# Designing a minibinder against LC3C

The target is LC3C (microtubule-associated proteins 1A/1B light chain 3C), a ubiquitin-like autophagy protein. Its site combines an exposed strand, a neighboring hydrophobic surface and a rim rich in arginine and lysine.

Target sequence: MLPVTGNREPRAPFKQRKCFATRKREVVAVRSKFPSKLPVILERYPKEKVLPALDRTKFLVPQELTMGQFVTIIRNRMSLSSTQSFYLLVDGSRSLVSMSLTMAEVYTLNQDEDGFLYMTYASQEMFG

Starting binder, 89 residues: GEEEVKEVEQELKDEKFSKSFNKDIMKFYIQLNINAAKKAKKEGDIKGAKRHARIAAEGKKELKEIIKYFEEEIAEIRRRLAKAKARAQ

All structures and binding effects here are computed, not measured. Edits name binder residues, on its first helix unless noted. Three-letter names refer to the target unless marked as the binder's.

## Round 1

The edits are lysine 13 to arginine and serine 20 to glutamine. The lysine has no lasting partner; the serine hydrogen-bonds to Arg77.

The predicted effect is stronger binding, and this design becomes the incumbent, the best so far. The glutamine rests against Arg77, while the arginine sits near like-charged Arg8. Binder Glu72 gains a salt bridge to Lys33, which may contribute.

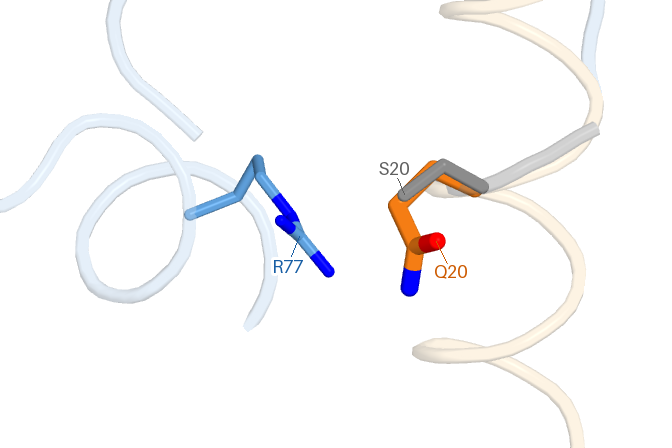
Serine 20 (gray) to glutamine (orange), with target Arg77 (blue). These views use one predicted model apiece and draw its polar contacts as dashes; a bond that most other predictions lack is treated as absent in the text.

## Round 2

This round changes serine 18 to valine and second-helix isoleucine 66 to leucine. The serine hydrogen-bonds to the Lys58 backbone; the isoleucine touches Phe34.

The computed verdict is reduced binding, so the incumbent stays. Leucine keeps Phe34, but valine, now against Arg56, has no hydroxyl to bond with the strand, a plausible cost.

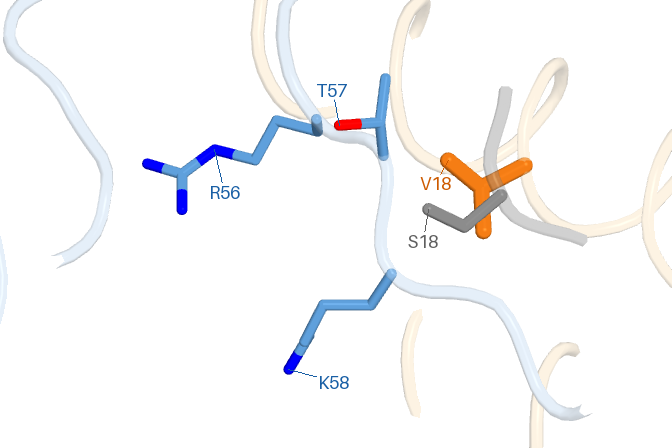
Serine 18 to valine, with target Arg56, Thr57 and Lys58.

## Round 3

The edits are arginine 13 to tyrosine, glutamine 20 to tryptophan and methionine 26 to aspartate. The originals lie by Arg8, Arg77 and Lys37, respectively.

Incorporating them is predicted to leave affinity about the same, and none is kept. Tyrosine bonds to the Val4 backbone, tryptophan adds Pro3 and aspartate pairs with Lys37. Losses elsewhere may offset these gains.

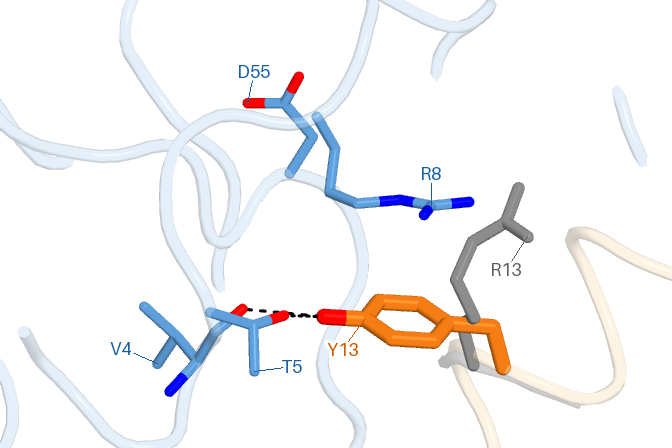
Arginine 13 to tyrosine, with target Val4 and Arg8.

## Round 4

Next come arginine 13 to isoleucine, phenylalanine 17 to methionine and phenylalanine 28 to leucine. Position 13 neighbors Arg8, 17 touches Asp55, and 28 covers Leu65, Gln69 and Ile73.

The modelled binder performs like the incumbent, which stays. Isoleucine finds no stable partner, methionine grazes Thr57 and leucine keeps only Ile73. The ring at 28 appears dispensable in this combination.

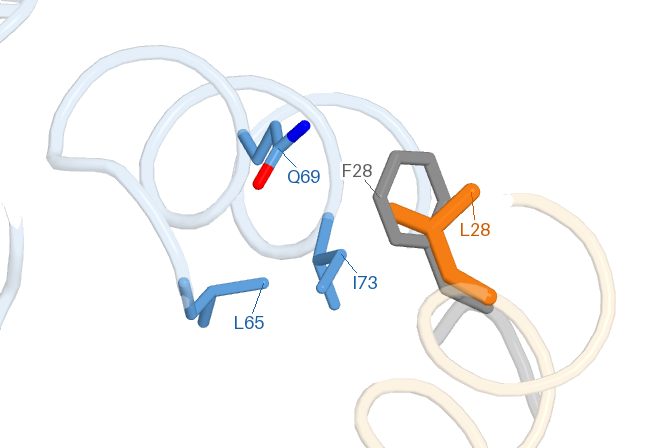
Phenylalanine 28 to leucine, with target Leu65, Gln69 and Ile73.

## Round 5

The edits are serine 18 to glutamine and isoleucine 25 to phenylalanine. The serine bonds to Lys58; the isoleucine nestles among Phe59, Pro62, Phe70 and Ile73.

The pair is predicted to be a large setback and is dropped. The binder cannot be placed reliably, leaving no contacts to interpret. Crowding by either larger side chain is possible.

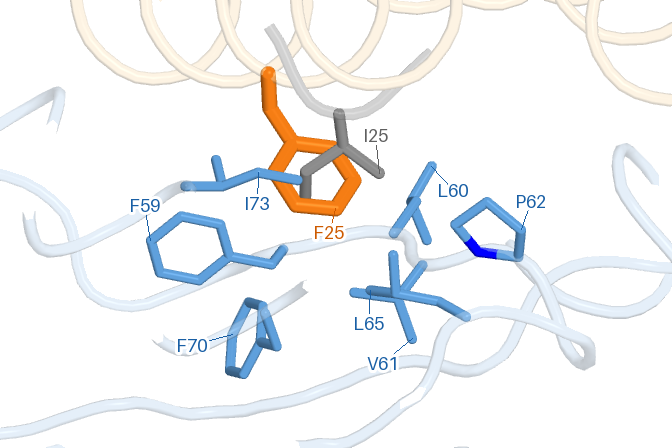
Isoleucine 25 to phenylalanine, with target Phe59, Pro62, Phe70 and Ile73.

## Round 6

This round changes glutamine 10 to arginine, aspartate 14 to glutamate and phenylalanine 17 to methionine. The glutamine meets Arg11 and Asp55, the aspartate pairs with Arg11 and Arg56, and the phenylalanine touches Asp55.

The edits push predicted binding upward and are carried forward. Arginine lies against Arg11 despite their like charges, and methionine meets Leu2 and Leu54. Glutamate adds a salt bridge to Arg17, suggesting that its longer reach suits this basic cluster.

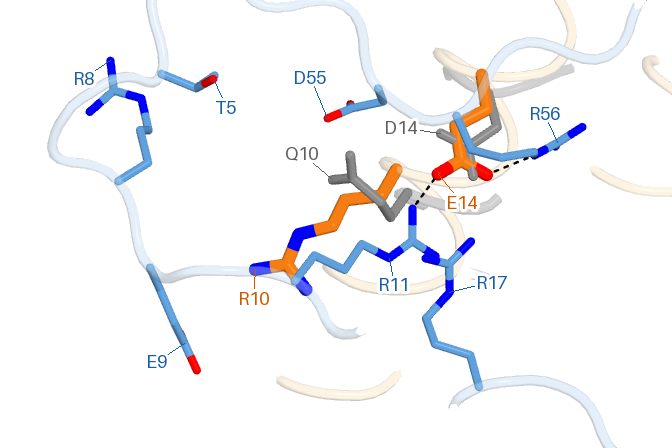
Aspartate 14 to glutamate and glutamine 10 to arginine, with target Arg11, Arg17 and Arg56.

## Round 7

The edits are glutamate 15 to tyrosine, serine 18 to glutamine and glutamine 20 to threonine. The originals engage Arg56, Lys58 and Arg77, respectively.

The expected effect is much weaker binding, so the incumbent stays. The new glutamine touches Lys58 without the backbone bond; tyrosine only brushes Lys58, and threonine Arg77. Losing that bond and the Arg56 salt bridge probably hurts.

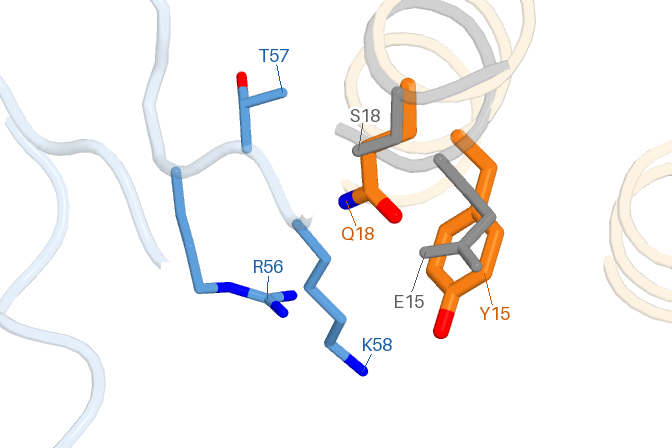
Serine 18 to glutamine and glutamate 15 to tyrosine, with target Arg56 and Lys58.

## Round 8

Next come tyrosine 29 to valine and second-helix phenylalanine 70 to aspartate. The tyrosine rests on Pro62; the phenylalanine skims Lys58 and Leu60.

The computed verdict is sharply reduced binding, and both are discarded. No trustworthy binding geometry emerges. Removing these rings might disturb the interface or the binder's own packing.

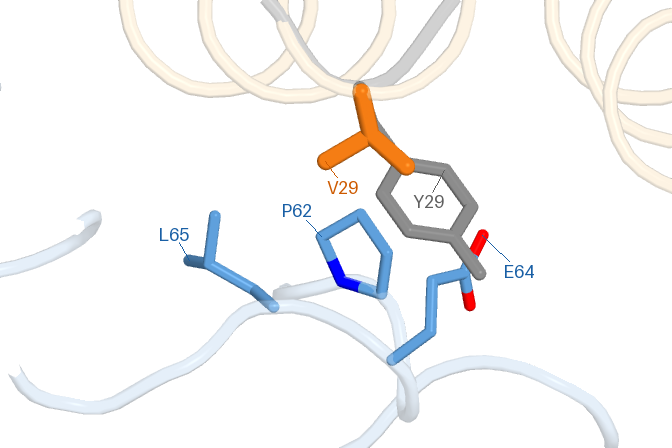
Tyrosine 29 to valine, with target Pro62, Glu64 and Leu65.

## Round 9

The edits are phenylalanine 28 to threonine and second-helix glutamate 62 to tyrosine. The phenylalanine covers Leu65, Gln69 and Ile73; the glutamate bonds to Ser36 and pairs with Lys37.

Incorporating them is predicted to reduce affinity greatly, so neither is kept. Threonine retains only Ile73, and tyrosine merely leans on Lys37. Thinner packing and lost charge pairing may both matter.

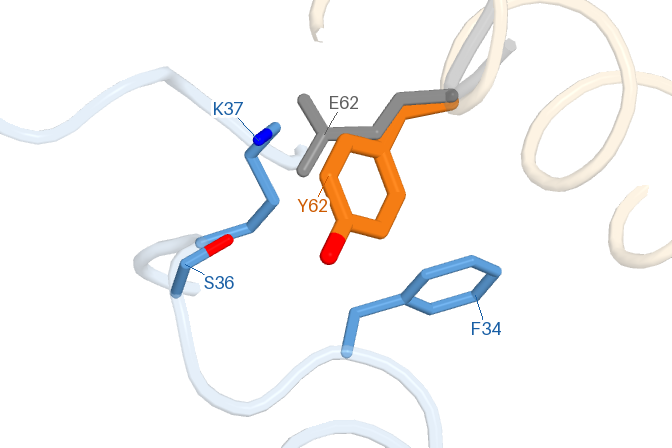
Glutamate 62 to tyrosine, with target Phe34, Ser36 and Lys37.

## Round 10

This round changes glutamate 11 to aspartate, isoleucine 25 to valine and second-helix lysine 47 to alanine. The glutamate grazes Arg11 and Lys18, the isoleucine contacts Phe59, Pro62, Phe70 and Ile73, and the lysine has no regular partner.

The modelled binder outperforms the incumbent and replaces it. Aspartate forms a salt bridge with Arg11, valine gives up only Phe70, and alanine stays off the target. The added charge pair may explain the gain, though no edit is isolated.

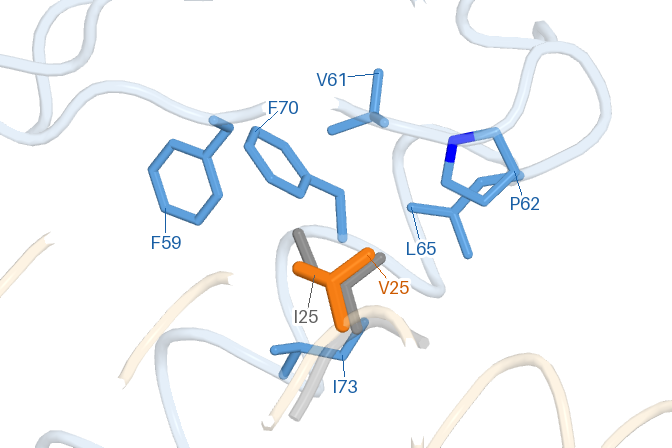
Isoleucine 25 to valine, with target Phe59, Pro62, Phe70 and Ile73.

## Round 11

The edits are arginine 10 to glutamine, asparagine 22 to glutamine and second-helix alanine 47 to glutamate. The arginine meets Arg11 and the Glu9 backbone; the asparagine touches Phe59 and bonds to the Lys58 and Leu60 backbones. The alanine lacks a partner.

The set is a predicted setback and is dropped. Position 10 trades its Glu9 bond for one to Arg11, and 47 remains unengaged. Position 22 holds only Leu60, suggesting that the longer amide fits the strand less well.

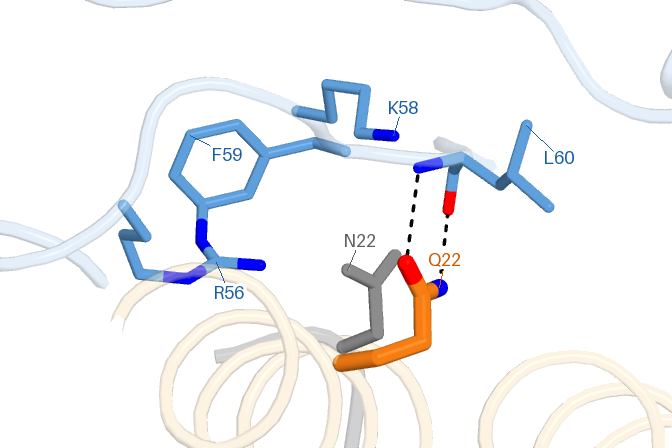
Asparagine 22 to glutamine, with target Lys58, Phe59 and Leu60.

## Round 12

Next come glutamate 14 to phenylalanine and phenylalanine 28 to valine. Position 14 pairs with Arg11, Arg17 and Arg56; 28 now covers Gln69, Thr72 and Ile73.

The edits push predicted binding steeply downward, and the incumbent stays. The new ring meets Ala53, Leu54 and Asp55, while valine keeps only Ile73. The ring's packing probably cannot replace the salt bridges.

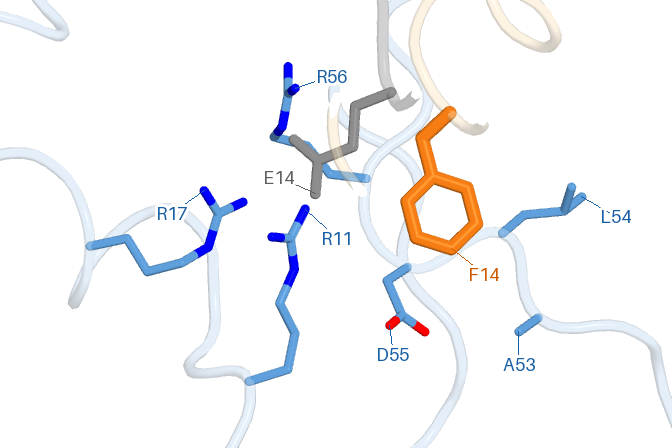
Glutamate 14 to phenylalanine, with target Arg11, Arg17, Leu54 and Arg56.

## Round 13

The edits are phenylalanine 28 to methionine, leucine 32 to glutamine and second-helix phenylalanine 70 to tyrosine. Position 28 covers Gln69, Thr72 and Ile73, 32 grazes Gln69, and 70 skims Lys58 and Leu60.

The expected effect is far weaker binding, so none is kept. Methionine loses Thr72, glutamine bonds to Gln69 and tyrosine bonds to the Lys58 backbone. These bonds may not repay the cost of burying polar groups, and binder Glu15 also loses Arg56.

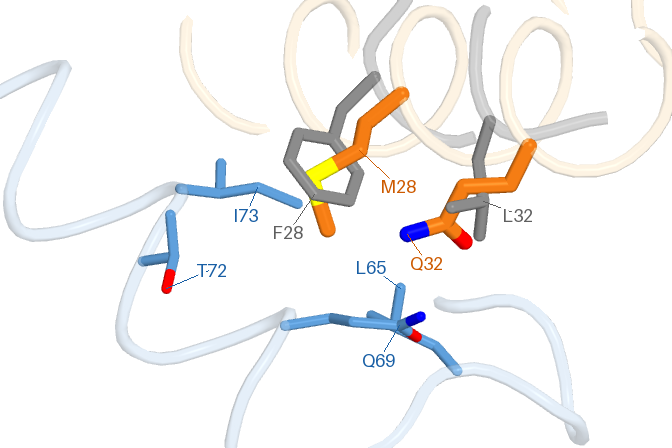
Phenylalanine 28 to methionine and leucine 32 to glutamine, with target Gln69, Thr72 and Ile73.

## Round 14

This round changes methionine 17 to tyrosine and second-helix glutamate 65 to tyrosine. The originals lightly brush Thr57 and Phe34, respectively.

The computed verdict is essentially unchanged binding, and the incumbent stays. Position 17 reaches Leu2 and Pro3, and 65 settles against Phe34. These contacts may be too peripheral to matter.

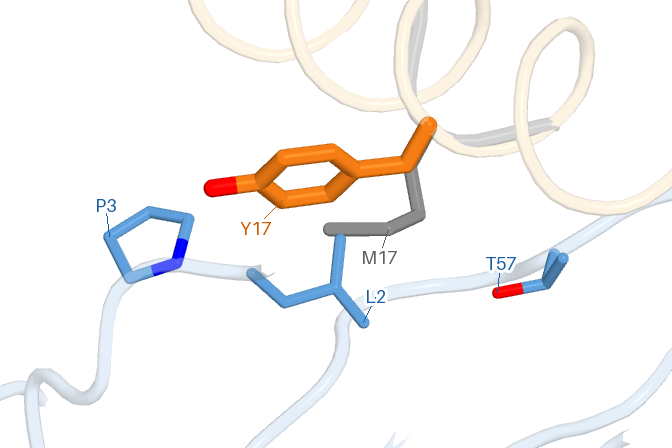
Methionine 17 to tyrosine, with target Leu2, Pro3 and Thr57.

## Round 15

The edits are glutamate 15 to lysine, phenylalanine 28 to leucine and tyrosine 29 to threonine. The glutamate pairs with Arg56 and Lys58, the phenylalanine covers Gln69, Thr72 and Ile73, and the tyrosine touches Pro62.

Incorporating them is predicted to cut affinity severely, so all are dropped. Lysine faces like-charged Lys58, leucine loses Thr72 and threonine keeps Pro62. Since round 4 tolerates this leucine, the charge reversal or the lost tyrosine ring seems the likelier cause.

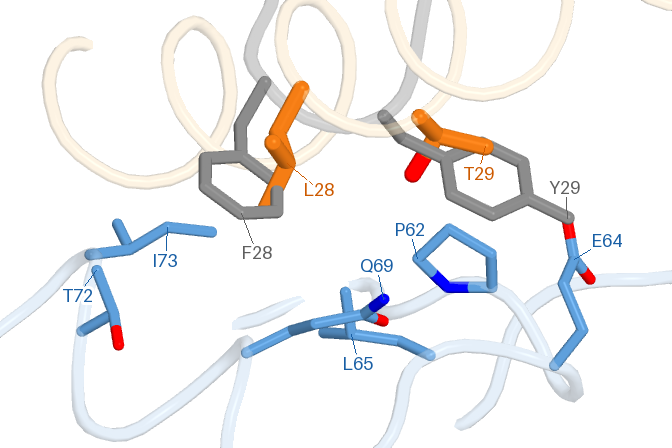
Phenylalanine 28 to leucine and tyrosine 29 to threonine, with target Pro62, Gln69 and Ile73.

## Round 16

The edits are asparagine 22 to valine and second-helix glutamate 62 to glutamine. The asparagine bonds to the Lys58 and Leu60 backbones; the glutamate engages Ser36 and Lys37.

The modelled binder falls far short of the incumbent, which stays. Valine touches Phe59 without bonding to the strand, and glutamine hydrogen-bonds to Ser36 and Lys37 without a salt bridge. Either loss could be responsible.

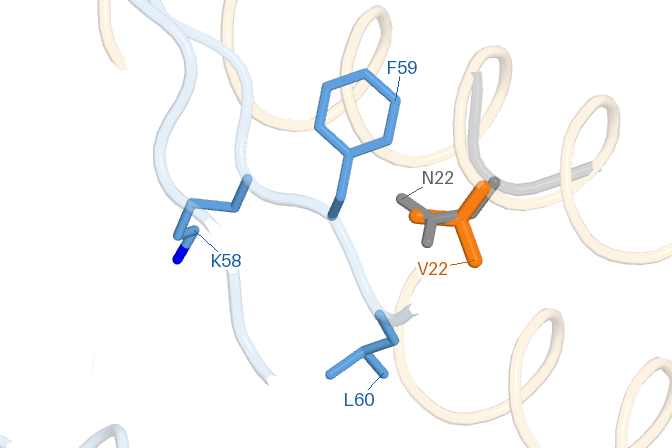
Asparagine 22 to valine, with target Lys58, Phe59 and Leu60.

## What the target wants

The best design carries the edits from rounds 1, 6 and 10. It is predicted to bind far better than the start, with a confidently modelled interface.

Final sequence: GEEEVKEVERDLREEKMSKQFNKDVMKFYIQLNINAAKKAKKEGDIAGAKRHARIAAEGKKELKEIIKYFEEEIAEIRRRLAKAKARAQ

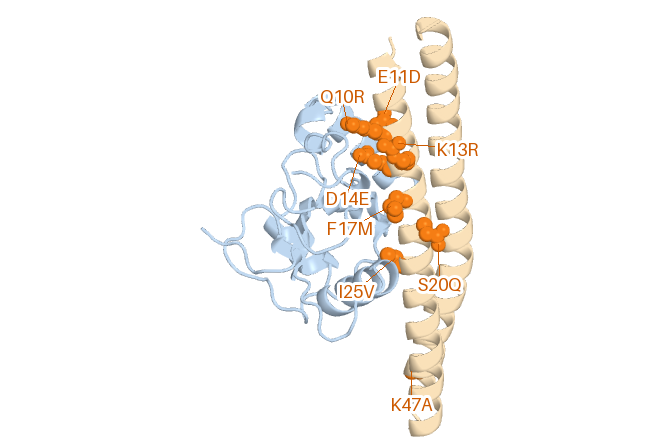
The final complex, with the target pale blue, the binder pale orange and side chains differing from the start as orange spheres.

The predictions favor short polar side chains that hydrogen-bond to the target's strand, as binder Ser18 and Asn22 do. They also favor acids facing the basic rim, at binder positions 11, 14, 15 and 62. Hydrophobic packing comes from binder Phe21 (never edited), a modest aliphatic residue at 25 and rings at 28 and 29, though leucine at 28 passes in one combination. Binder positions 13 and 17 accept varied side chains.

Because the edits come in groups, these preferences are inferences. The predictions argue against extra bulk at binder positions 18 and 25, replacing the asparagine at 22, shrinking 29, and removing or reversing the negative charges at 14, 15 and 62.